Editing a minibinder against a dual specificity phosphatase

The starting design was a 65-residue minibinder that lay with its first helix and part of its sheet against the catalytic domain of a dual specificity phosphatase from Planctomycetota. All structures and binding effects described here were computed, not measured.

Target sequence: MNAKLRRLYARSVFYPTLCWNYTLARYLNRRNWWDAIDTNVIVGAYPFSRDVQAMYDAGVRAVVNTCEEYDGPQAEYQRLNIQQLHIPTTDFTHPRLEDVERAVEFVQQHAQAGKTVYIHCKAGRARSATVAICWLMKYRGVSADDAQKTLLAARPHINPRLTQRPVVKQFAMSLAKANSANENS

Starting design: MREVDPNSPEARDFRLAYATAFRRAGGGRARLFVEKLSDNFYAVIVRVERRGRRRYYRARMYVSR

On the binder's helix, Leu16 rested among the target's Ala36, Ile42 and Ala58, Thr20 and Arg23 met the target's Trp34, and Arg24 reached its Asn32. On the binder's third strand, Tyr62 made a backbone hydrogen bond with the target's Thr39 and leaned against its Leu136, Arg140 and Thr150. This was the first working design, the one an edit had to beat to be kept.

With Arg15→Met and Arg23→Tyr, the first candidate was predicted to bind less tightly. Arg15 had hydrogen-bonded to the target's Asn40, and Arg23 had formed a salt bridge with its Asp51. Neither new side chain is charged, but the candidate could not be placed reliably, and neither edit could be blamed alone.

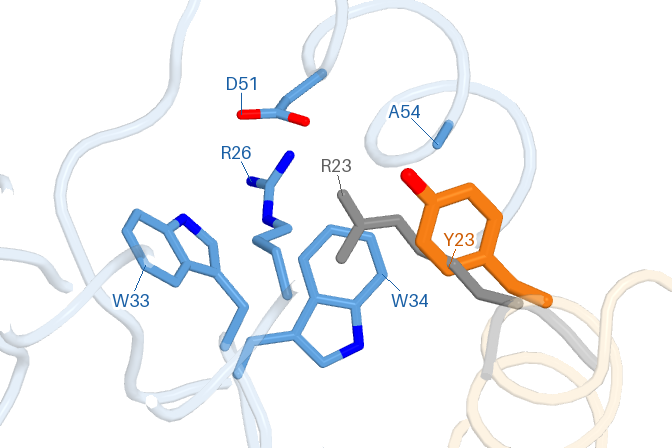
Arg23→Tyr laid onto the earlier pose near the target's Arg26, Trp34 and Asp51, with the old side chain gray, the new one orange and target residues blue. The close-ups each come from a single predicted structure, whose polar contacts are dashed; the discussion ignores those that don't recur across predictions.

The next edit, Arg24→Gln, lowered the predicted affinity. Arg24 had lain against the target's Asn32 and hydrogen-bonded to it. Glutamine can also donate hydrogen bonds, but it is shorter and neutral, and the model found no dependable pose for it.

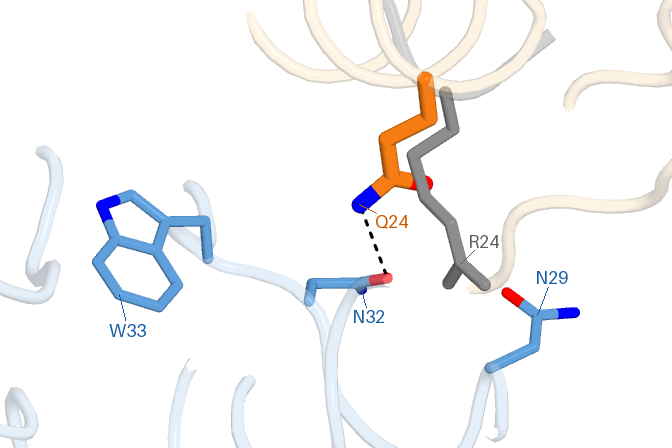
Arg24→Gln beside the target's Asn29, Asn32 and Trp33.

Introduced alone, Arg23→His was a large improvement for predicted binding. Despite its salt bridge, the arginine had sat close to the like charge of the target's Arg26. The binder now shifted, and histidine settled against the target's Gln53 and Ala54 and hydrogen-bonded to its Asp57. Relief of repulsion and a compact ring's fit probably outweighed the contacts given up, including Tyr62's backbone-to-backbone bond with the target's Thr39. This candidate became the working design.

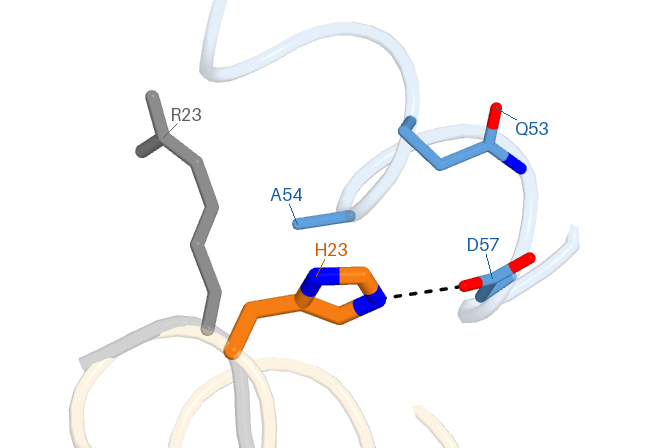
Arg23→His with the target's Gln53, Ala54 and Asp57, the old binder laid onto the new pose.

The candidate carrying Tyr62→Trp and Val63→Gln was expected to be far less able to bind. Tyr62 had fitted against the target's Ile37, Asp38, Thr150 and Ala154, whereas Val63 only grazed its Thr39. The larger ring may not have suited that space, though the pair of edits gave no trustworthy pose in which to check.

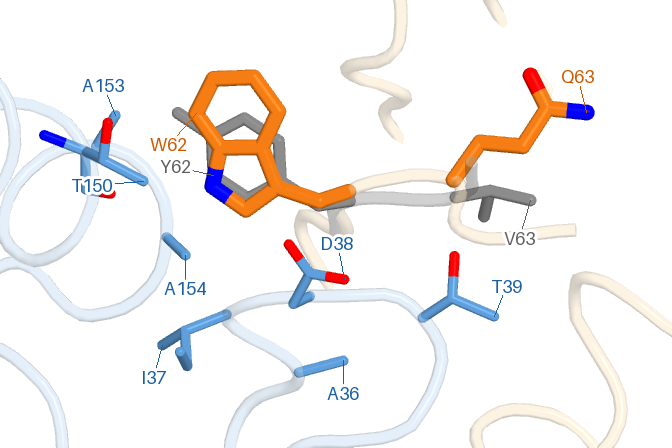
Tyr62→Trp and Val63→Gln laid onto the earlier pose, near the target's Ile37, Asp38, Thr39 and Thr150.

The form with Leu16→Arg and Ser64→Leu performed far worse than the working design in the prediction. Leu16 had occupied a largely nonpolar patch around the target's Trp34, Ala36, Ile42 and Ala58, and Ser64 had hydrogen-bonded to its Thr39. Burying a charge and removing a hydroxyl could each have been costly. The candidate's placement was uncertain.

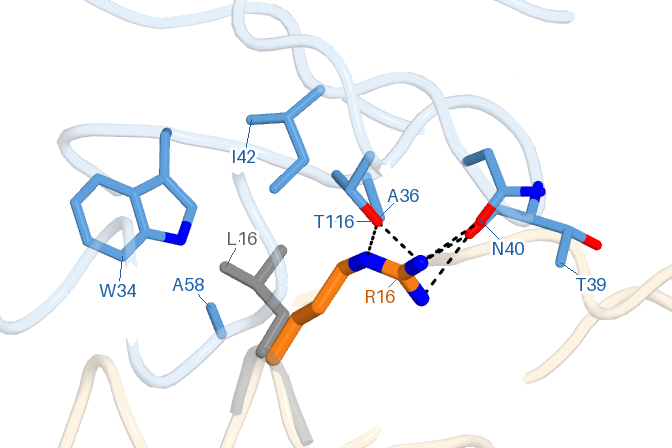
Leu16→Arg among the target's Trp34, Ala36, Ile42 and Ala58.

Asp13→Asn gave a large loss in predicted affinity. Asp13 had no steady partner in the working design, and asparagine merely brushed the target's Thr39. Elsewhere, the binder's Leu16 and Phe41 lost touch with the target's Trp34 and Ala154, respectively. The local contacts did not explain so large an effect.

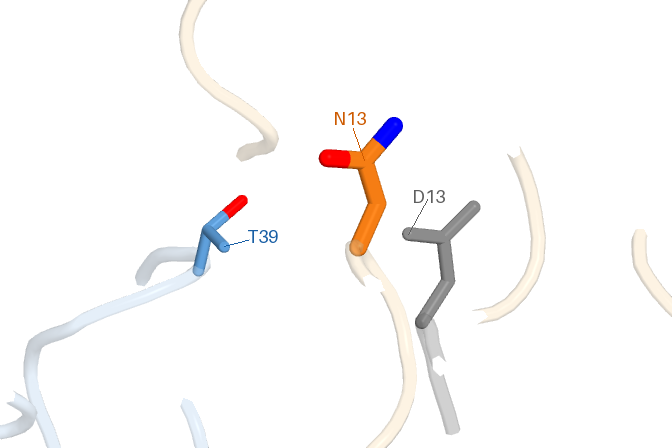
Asp13→Asn near the target's Thr39.

With Arg60→Val, the modelled binder held the target far less tightly. Arg60 had only skimmed the target's Asp35, Ala36, Ala153 and Ala154, and the valine candidate had no reliable pose. A lost attraction to that aspartate was conceivable, but such light contacts left the cause open.

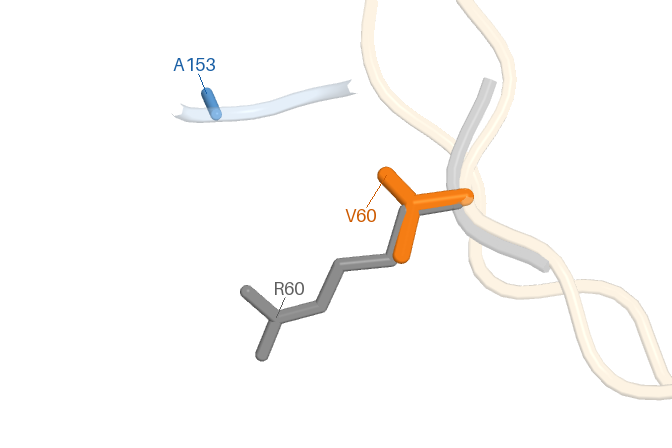
Arg60→Val laid onto the earlier pose beside the target's Ala153.

After Arg24→Glu, computed affinity fell sharply. In the working design, Arg24 donated hydrogen bonds to the target's Asn29 and the backbone of its Arg26. Glutamate, which cannot act as a donor, kept only faint contact with the target's Asn32 and Trp33.

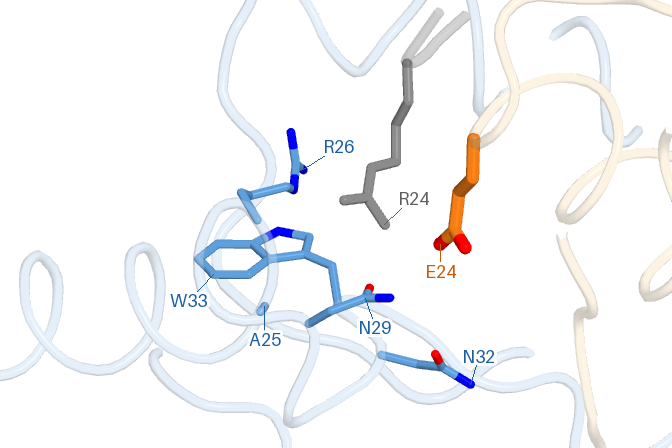
Arg24→Glu near the target's Arg26, Asn29, Asn32 and Trp33.

Introduced together, Arg24→Glu and Ala59→Ser were a setback for predicted binding. This time Glu24 formed a salt bridge with the target's Arg26, while Ser59, like alanine before it, scarcely reached the target's Asn32. The loss was smaller than with glutamate alone, so serine may have softened it indirectly, but the new charge pair evidently did not replace arginine's hydrogen bonds.

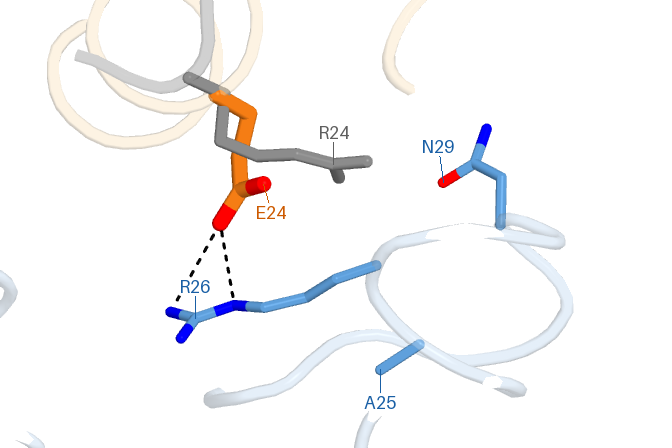
Arg24→Glu with the target's Ala25, Arg26 and Asn29.

The Leu16→Phe and Met61→Gln candidate was predicted to be much less able to bind. Phenylalanine kept leucine's contacts with the target's Trp34, Ile42 and Ala58 but lost those with Asp35 and Ala36. Gln61 lay against the target's Ala36, as methionine had. A rigid ring may have fitted the patch poorly, or a polar amide may have been an unsuitable cover for alanine.

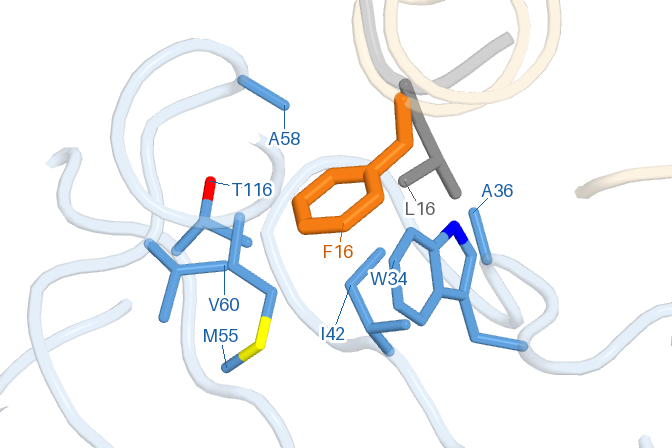
Leu16→Phe among the target's Trp34, Ala36, Ile42 and Ala58.

The form with Asp13→Asn and Thr20→Leu outperformed the working design in predicted binding. Thr20 had touched and hydrogen-bonded to the target's Trp34. Leucine gave up the bond but spanned both Trp34 and Ile42, a good match for that nonpolar surface. As the pose shifted, Asn13 gained a backbone hydrogen bond to the target's Thr39, the binder's Leu16 moved from Trp34 toward the target's Asn40 and Thr116, and His23 lost its bond to the target's Asp57. Since Asn13 alone had fared badly, the gain probably came from Leu20 or from the combination. Both edits entered the working design.

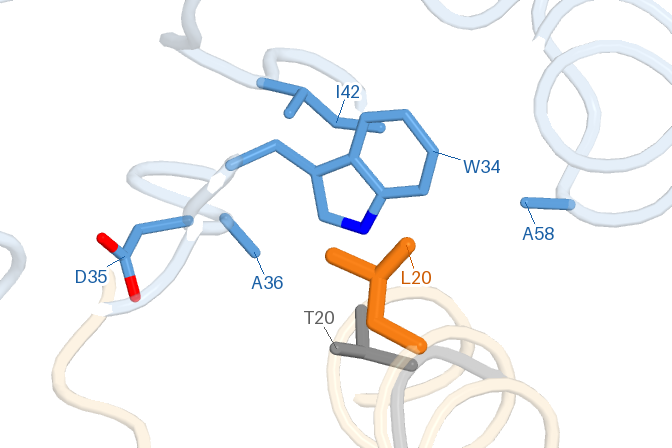
Thr20→Leu with the target's Trp34, Ala36 and Ile42, the old binder laid onto the new pose.

On this background, Arg24→Glu produced a large loss in predicted affinity. Arginine's hydrogen bond to the target's Asn32 gave way to a salt bridge with its Arg26 and contact with its Trp34. Farther off, the binder's Tyr62 lost the target's Leu136 and Val142, suggesting that position 24 helped to seat the whole binder.

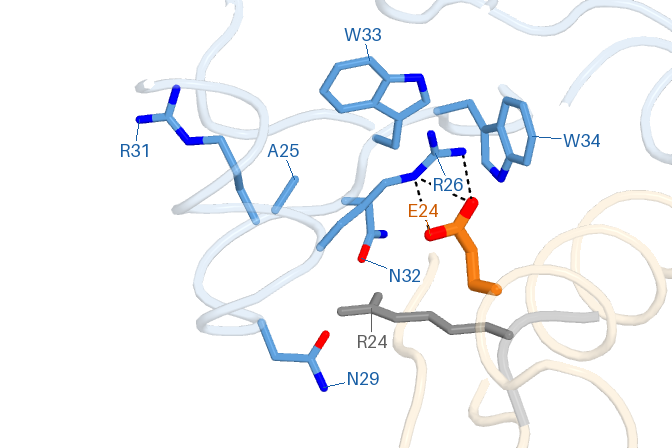
Arg24→Glu near the target's Arg26, Asn32 and Trp34.

With Arg24→Leu, the binder was computed to bind far less tightly. The bond to the target's Asn32 disappeared, and leucine found no lasting partner on this polar loop. New hydrogen bonds elsewhere, including one from the binder's Arg55 to the target's Asn29, apparently did not compensate.

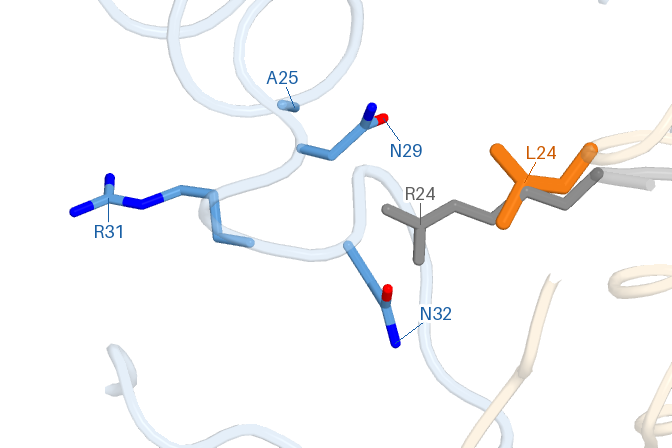
Arg24→Leu beside the target's Asn29, Arg31 and Asn32.

Under Arg24→Lys and Ser64→Tyr, predicted affinity worsened greatly. Lysine preserved both the positive charge and the hydrogen bond to the target's Asn32. Tyr64 lay against the target's Thr39 and Arg140, which serine had only grazed, and made a backbone hydrogen bond to Thr39. These contacts did not account for the loss, and either edit could have caused it.

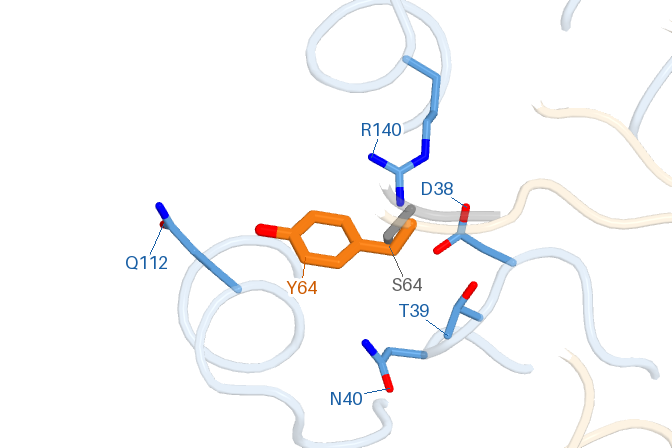
Ser64→Tyr near the target's Asp38, Thr39 and Arg140.

The pair Tyr62→Arg and Ser64→Lys was a severe setback for predicted binding. Arg62 retained tyrosine's backbone pairing with the target's Ile37 and Thr39, but lost its contacts with Leu136 and Val142 and its hydrogen bond to Thr150. It also brought a positive charge close to the target's Arg140. Lys64 added a backbone bond to the target's Thr39, while Asn13 lost its own. Poorer nonpolar contact and repulsion were plausible causes, although the edits were not separated.

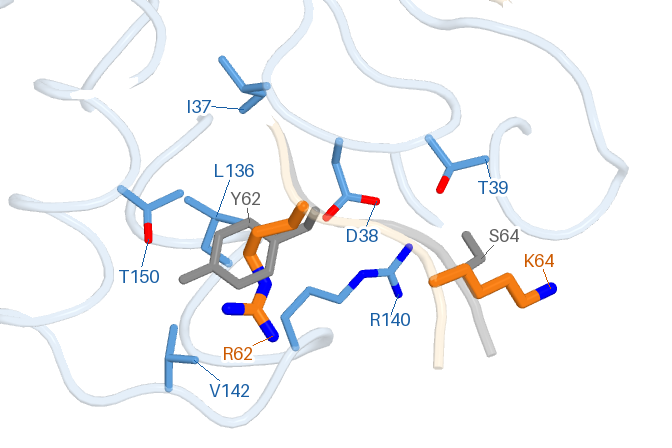
Tyr62→Arg and Ser64→Lys near the target's Thr39, Leu136, Arg140, Val142 and Thr150.

The His23→Tyr candidate was expected to be about as able to bind as the working design. Tyrosine kept histidine's contact with the target's Ala54 and added one with its Trp34. Either ring seemed acceptable here, hinting that Arg15→Met had hurt the first candidate, albeit on a different background. Histidine was retained.

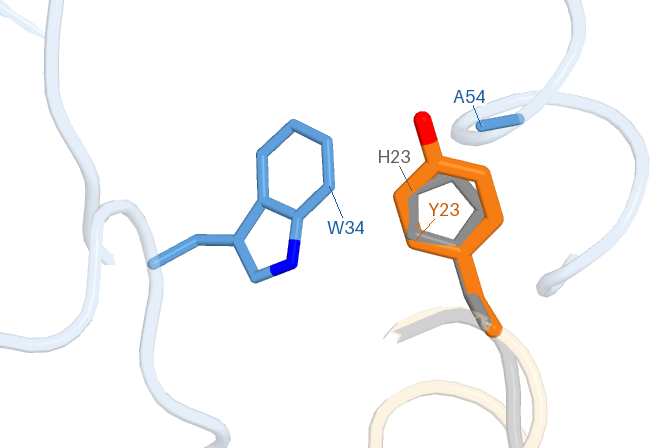
His23→Tyr with the target's Trp34 and Ala54.

The best design overall therefore carried Asp13→Asn, Thr20→Leu and Arg23→His. It was predicted to bind far better than the starting design, with a confidently modelled interface.

Final design: MREVDPNSPEARNFRLAYALAFHRAGGGRARLFVEKLSDNFYAVIVRVERRGRRRYYRARMYVSR

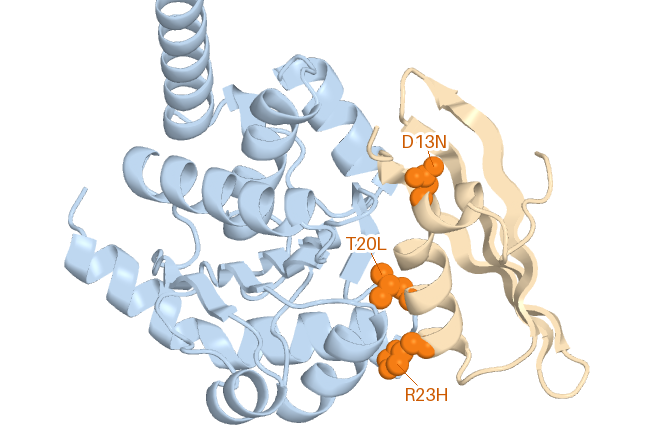
The final complex, with the target pale blue, the binder pale orange and the side chains that differ from the start as orange spheres.

For this target, the predictions favored nonpolar, aliphatic side chains on the binder's helix, with Leu16 and Leu20 covering the target's Trp34, Ala36 and Ile42. They favored a neutral ring at binder position 23, against the target's Ala54, and arginine at 24, donating a hydrogen bond to the loop around the target's Asn32. On the binder's strand, they favored Tyr62, which paired with the backbone of the target's Ile37 and Thr39 while its ring met Leu136, Val142 and Thr150. The binder's Arg60 was worth keeping, as, less certainly, were Arg15, Met61 and a small residue at 64. Asn13 was favored only alongside Leu20.

The predictions argued against an acidic, nonpolar or shorter neutral side chain at binder position 24, and against arginine at 23 near the target's Arg26. More tentatively, because those edits came in pairs, they also argued against a charge or a larger ring at 16 or 62.